# Swaps in a nanobody designed against a Spo0A domain protein

The target was the sporulation initiation factor Spo0A C-terminal domain-containing protein from Lachnospiraceae.

Target sequence: MDEIHKLLWRIGLRPNYVGYHYLAYAIKLVTEDETYLFNVTKRLYPEIASHSGTKVKNVERAIRSLITNYWDQFGGSYLSHLFGCPIVTKPYTREFIAILANILKLNTYV

Starting nanobody, numbered sequentially along the chain: QVKLEESGGGSVQTGGSLRLTCAASGRTSSLRVMGWFRQAPGKEREFVSGIAWDGGNTGYADSVKGRFTISRDNAKNTVDLQMNSLKPEDTAIYYCAASSYSFFSNSAKFKTYWGQGTQVTVSS

Predicted structure:
Amino acid sequence: MDEIHKLLWRIGLRPNYVGYHYLAYAIKLVTEDETYLFNVTKRLYPEIASHSGTKVKNVERAIRSLITNYWDQFGGSYLSHLFGCPIVTKPYTREFIAILANILKLNTYV
Amino acid sequence: QVKLEESGGGSVQTGGSLRLTCAASGRTSSLRVMGWFRQAPGKEREFVSGIAWDGGNTGYADSVKGRFTISRDNAKNTVDLQMNSLKPEDTAIYYCAASSYSFFSNSAKFKTYWGQGTQVTVSS
Repeated sequence: MDEIHKLLWRIGLRPNYVGYHYLAYAIKLVTEDETYLFNVTKRLYPEIASHSGTKVKNVERAIRSLITNYWDQFGGSYLSHLFGCPIVTKPYTREFIAILANILKLNTYV
Repeated sequence: QVKLEESGGGSVQTGGSLRLTCAASGRTSSLRVMGWFRQAPGKEREFVSGIAWDGGNTGYADSVKGRFTISRDNAKNTVDLQMNSLKPEDTAIYYCAASSYSFFSNSAKFKTYWGQGTQVTVSS
């Protein structure tokens, strides 16, 4: 979790954002089991909702809103630098989570 | 489901220009980004330039900024790379890439479509 929070702070996200902790937990689950990315509606969001004591719809809306606000404020320039390839259009929620999980993996080995 | 065909490669002298074209066919309505990568002998494939399928947002590697221009022709389903002020360092196989996601990946679940590659050789 420390590496995830370091990354989120590095790209400009802070715990006061609605959905910050949902996103952090989503990245944790995906780094442990990447198949969560391919079952977001049936596995990822329900697991986050259960962990956080909230409804699935609240999780989905909060993360999507956070990504939209992030993109409107920062665009893709810094994410492109960290990812090593340009991100020239706003990612969908699943894609944003996948990008951040990939950045964490790249930092750990060659 | 998506096929990419590259053209326009060849040999030029330092300072010359080439224009690469990539034509996309098949299920192109789902594409979100297209771009160009290159690979020189003994080096890893590297990003060159990218463009959002739905607009004018572009990105360039630092090594080509100001010399290369990526553009999209909506009517022809093509993406072009105009390469000016070419240097010997630009010698590589250039690959067109396309994705239905906001990023390029080798993952089977976030598949990137690749062209066959076209050789660009810049002599001194």

Every structure and effect on binding described here was computed rather than measured.

1. The first mutant combined R32F's loss of charge with two CDR3 swaps: R32->F/S102->K/F103->Y. In CDR1, R32 had formed a salt bridge with target E95 and contacted K90 and Y92. S102 had met target T89, P91 and E95, while F103 lay against target F83, E95 and I99. The mutant came out far behind the start in the prediction. No reliable binding arrangement emerged, and no single swap could be blamed.

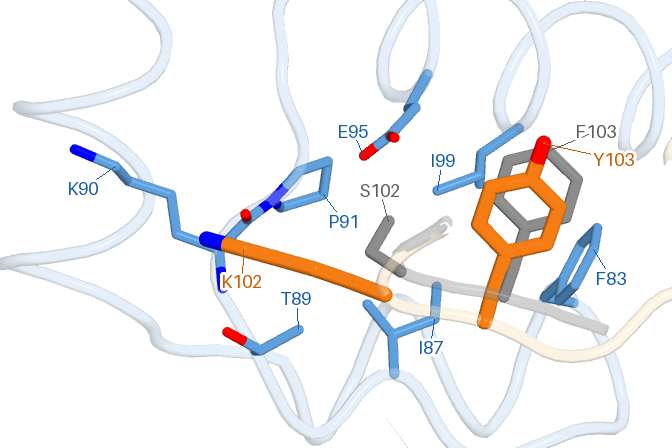
S102->K/F103->Y laid onto the earlier pose near target F83, T89 and E95, with old side chains gray, new ones orange and target residues blue. Each close-up shows one of several predicted models, with close polar atoms joined by dashes; only those that persist from model to model count as bonds in the text.

2. K109->P replaced a CDR3 lysine that rested on target F38. The swap was predicted to be helpful and was carried forward. Proline touched target L37 and F38, while binder F110 lost both contacts. Its compact ring may have suited this nonpolar patch and stiffened the loop.

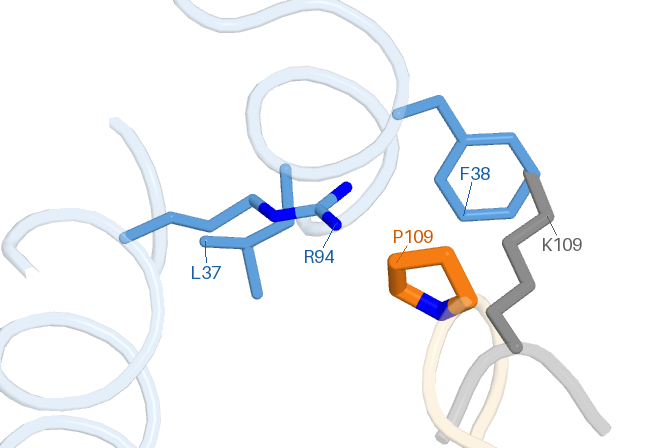
K109->P beside target L37, F38 and R94.

3. Y101->F removed the hydroxyl from a CDR3 ring lying against target E95. It was predicted to be harmless but offered no gain and was not kept. Phenylalanine made the same contact, suggesting that the hydroxyl contributed little.

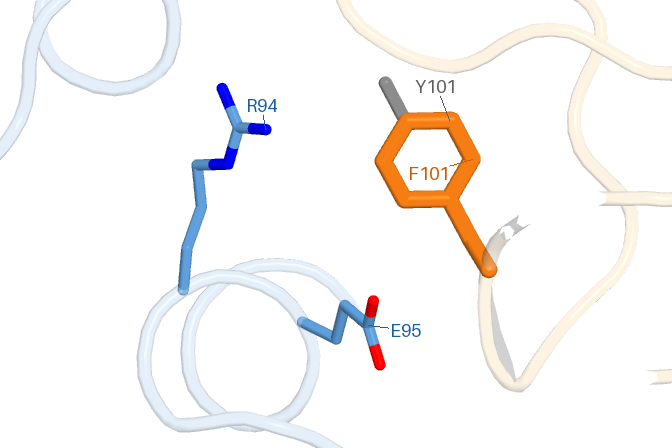
Y101->F beside target R94 and E95.

4. S102->R lengthened the serine that touched target T89 and P91 and hydrogen-bonded to E95. This mutant was far inferior by the score and could not be placed reliably on the target. Arginine was probably too large for the space.

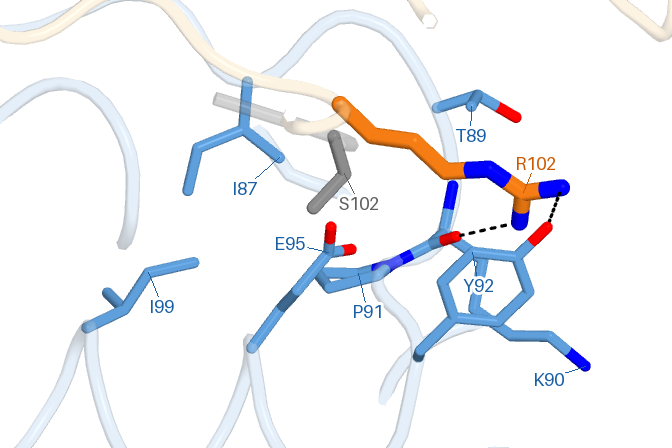
S102->R among target T89, P91 and E95.

5. R32->D reversed the charge of the arginine that paired with target E95, leaned on Y92 and hydrogen-bonded to the K90 backbone. A much weaker binder was expected. The model found no dependable pose, plausibly because aspartate replaced attraction to target E95 with repulsion.

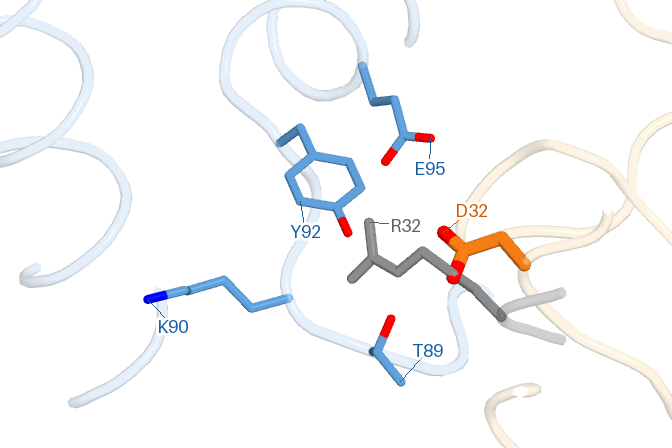
R32->D near target K90, Y92 and E95.

6. R32->F, now alone, put an aromatic ring where arginine had met target K90, Y92 and E95. It was predicted to be very harmful. The pose shifted, and the ring lay against target T89 and Y92, but this packing apparently could not replace the salt bridge and hydrogen bond.

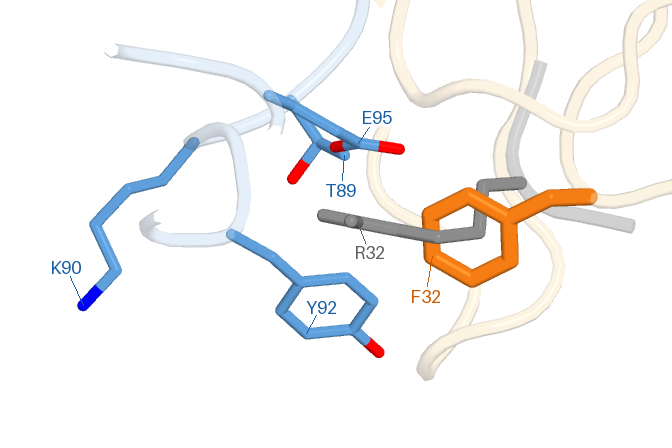
R32->F near target T89, Y92 and E95.

7. S107->N changed a CDR3 residue with no consistent target contact. The mutant came out about level in the prediction and was set aside. Asparagine found no lasting partner either, which probably explained the indifference.

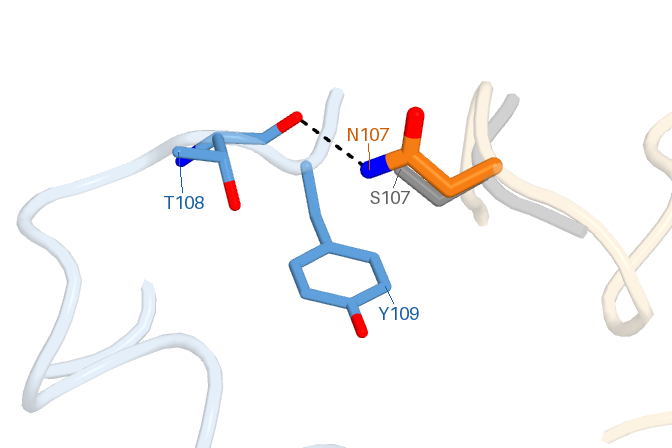
S107->N with target T108 and Y109.

8. A52->E introduced an acid into CDR2, where alanine had only grazed target V88 and T89. The result was inferior by the score. Glutamate touched target V88 and hydrogen-bonded to T89, but in a different pose, suggesting that the earlier arrangement could not accommodate it.

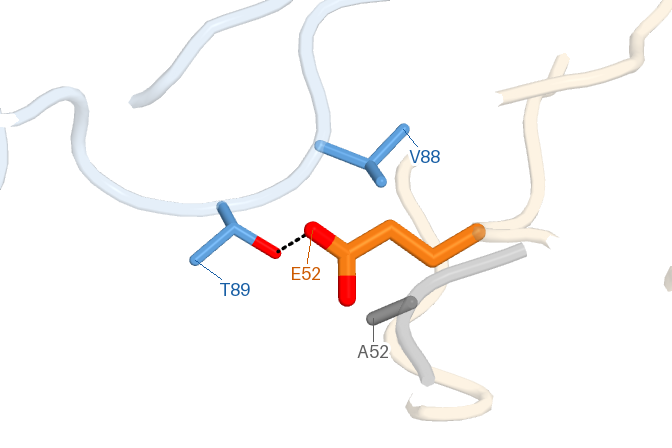
A52->E beside target V88 and T89.

9. N57->R replaced a CDR2 asparagine that lay against target V88 and hydrogen-bonded to its backbone. The mutant was expected to be a weaker binder. Arginine merely brushed target W71 and V88, so the loss of a close polar contact was the likely cost.

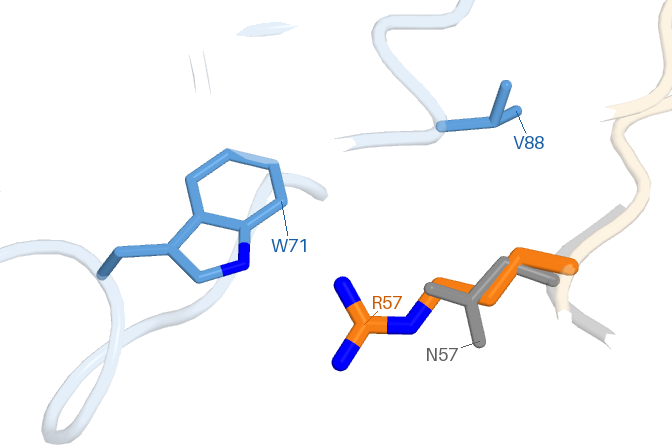
N57->R near target W71 and V88.

10. S105->K extended a CDR3 serine that had no regular partner on the target. This mutant came out ahead in the prediction and became the best design so far, carrying P109 and K105. Lysine hydrogen-bonded to the target F83 backbone and lay along F83 and C85, while binder F103 and F110 gained contacts with the same patch. The added reach seemingly outweighed losses elsewhere, including the bond from R32 to target K90.

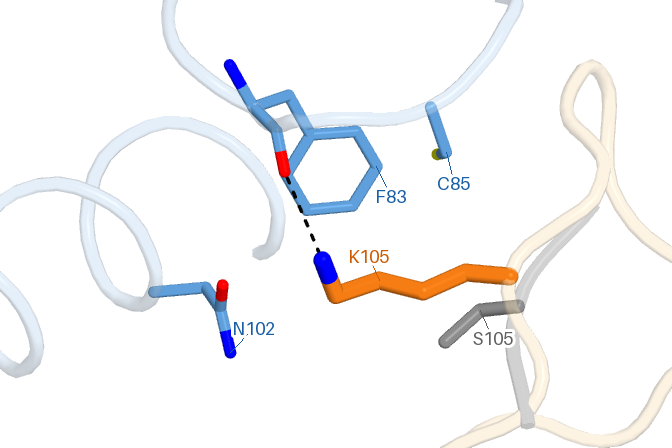
S105->K near target F83, C85 and N102, with the old binder laid onto the new pose.

11. V33->I/I51->D/F103->L altered all three CDRs. V33 had rested on target V88, I51 had skimmed it, and F103 had nestled among target F83, C85, I87 and I99. The combination was predicted to be strongly harmful. All three positions kept their partners, so the contacts did not explain the result. Charge at the normally inward-facing position 51, or loss of the aromatic ring, may have mattered.

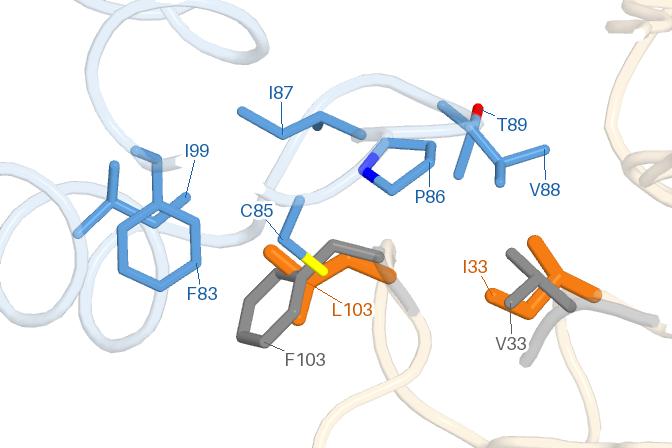
V33->I/F103->L among target F83, V88 and I99.

12. R32->K/V33->T/I51->L made conservative changes where R32 met target Y92 and E95, V33 contacted target V88, and I51 grazed it. The mutant fell far behind in the prediction. Lysine preserved arginine's contacts, but threonine only brushed target V88 and T89, and binder F104 lost target P86. Keeping the salt bridge was evidently insufficient, although the responsible swap remained unknown.

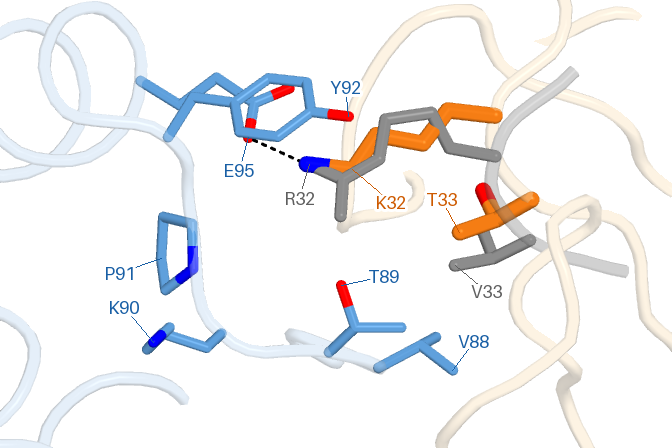
R32->K/V33->T near target V88, Y92 and E95.

13. R32->K/S100->T/F103->G changed the salt-bridging arginine, a CDR3 serine just touching target E95, and the ring in the target's F83 and I99 patch. Much weaker binding was expected. Lysine still paired with target E95 and threonine stayed peripheral, but glycine scarcely reached the target, and binder F104 lost a backbone hydrogen bond to target P86. Binder Y101 picked up target F83 and I99, perhaps an inadequate substitute for the missing ring.

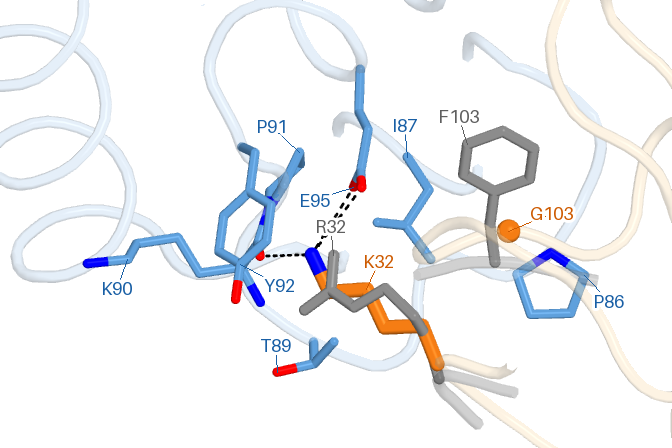
R32->K/F103->G near target I87, K90 and E95.

14. F103->Y added just a hydroxyl to the ring contacting target F83, C85, I87 and I99. By the score, it was greatly inferior to the best design so far. Tyrosine kept all those partners except C85. A snug, nonpolar site would plausibly penalize both the extra length and an unpaired polar group.

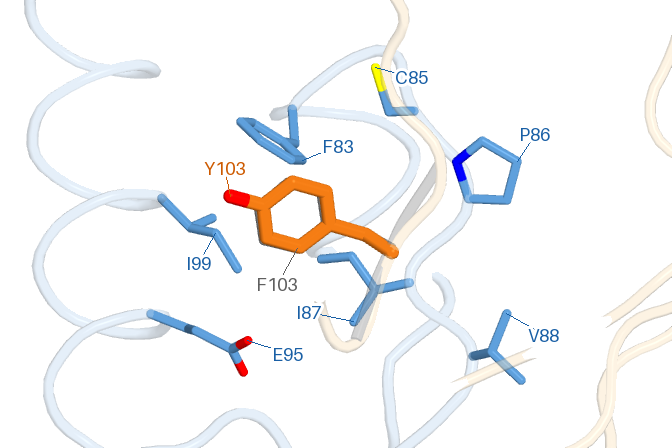
F103->Y among target F83, C85, I87 and I99.

15. N57->S/S102->L/F110->W changed three contacting residues. N57 by now hydrogen-bonded to target T89, S102 bonded to target V88 and E95, and F110 in CDR3 touched target F83, A98 and N102. Together the swaps were predicted to be very harmful. S57 kept its bond, but W110 retained only target A98. Leucine lay against target I87, T89 and P91, losing the backbone bond to V88 and the side-chain bond to E95. Either larger residue could have unseated CDR3.

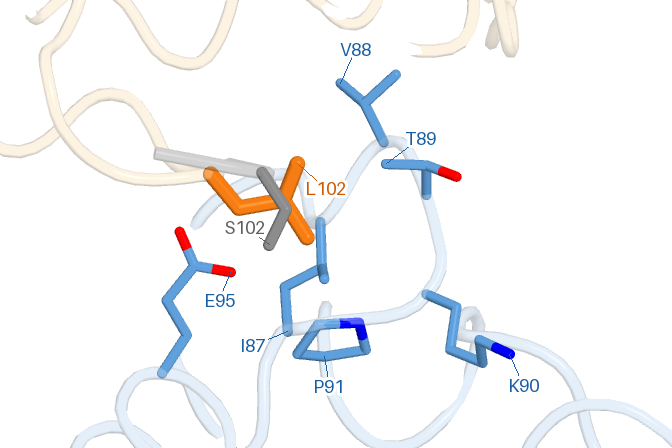
S102->L among target I87, T89, P91 and E95.

16. V33->I/Y101->F/S102->N altered the valine on target V88, the tyrosine on target E95 and the serine hydrogen-bonded to both. Superior by the score, this mutant became the best design so far, with all three swaps carried forward. I33 stayed on target V88, while F101 spread across target F38, R94, E95 and A98. Asparagine kept serine's backbone bonds and traded the side-chain bond to target E95 for one to the T89 backbone. Since Y101->F alone had been neutral earlier, its wider contacts may have depended on the other changes, but no single swap could be credited.

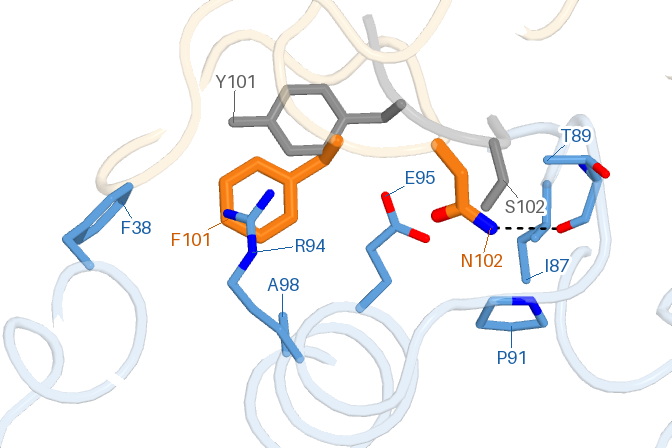
Y101->F/S102->N near target F38, T89, R94 and E95.

17. F103->I substituted a branched side chain for the ring now touching target F83 and I99. The mutant was expected to be a far weaker binder. Isoleucine kept both partners, but binder D54 and S100 lost hydrogen bonds, and F101 lost target F38. The ring's shape may have helped position the surrounding interface.

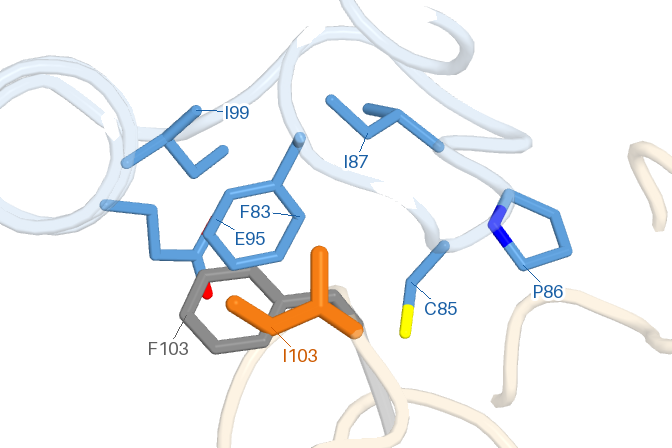
F103->I near target F83, I87 and I99.

18. F104->V shrank the neighboring CDR3 ring, which rested on target V88. The prediction put this mutant far behind. Valine touched target F83 instead, the pose shifted, and binder D54 and N57 lost their hydrogen bonds to target Y92 and T89. The larger ring had probably helped hold the loops in place.

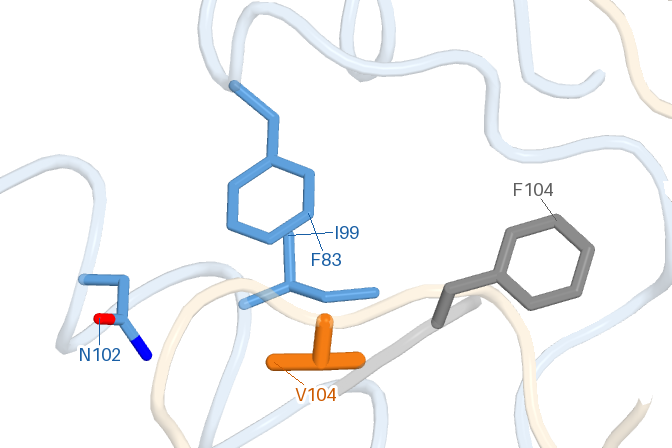
F104->V near target F83, I99 and N102, with the old binder laid onto the new pose.

19. K105->V shortened the binder lysine that lay on target F83 and hydrogen-bonded to its backbone. The swap was predicted to be harmful. Valine kept the packing but lacked that bond, and binder N102 lost its backbone bond to target V88. As with serine earlier, a short side chain seemed unable to match lysine's reach.

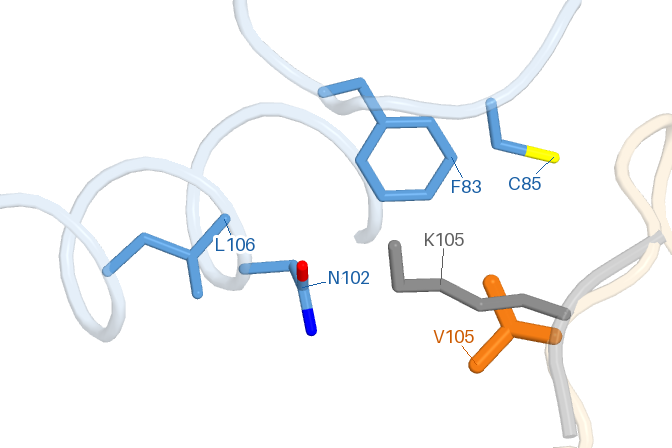
K105->V near target F83, C85 and N102.

The best design overall was mutant 16, carrying V33->I/Y101->F/S102->N/S105->K/K109->P. It came out far ahead of the start in the prediction, with a confidently modelled interface.

Final sequence: QVKLEESGGGSVQTGGSLRLTCAASGRTSSLRIMGWFRQAPGKEREFVSGIAWDGGNTGYADSVKGRFTISRDNAKNTVDLQMNSLKPEDTAIYYCAASSFNFFKNSAPFKTYWGQGTQVTVSS

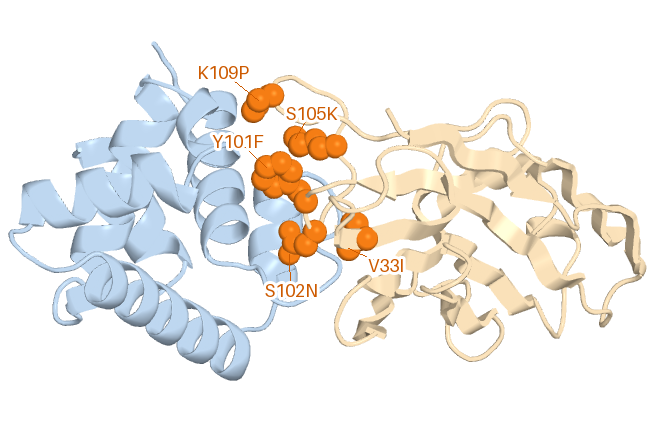
The final complex, with the target pale blue, the binder pale orange and side chains differing from the start as orange spheres.

Against this target, the predictions favored an aromatic CDR3 supported by polar contacts. Binder F103 covered target F83 and I99, and F104 rested on target V88. F101, P109 and F110 covered the target's helical surface around F38 and A98. Arginine was preferred at binder position 32, opposite target E95, and lysine at 105, within reach of the target F83 backbone. Compact polar residues suited binder positions 57 (asparagine) and 102 (serine or asparagine).

The predictions disfavored removing the positive charge at binder position 32, replacing F103 even with similar residues, shrinking F104 or K105, and placing larger charged side chains at 52, 57 or 102.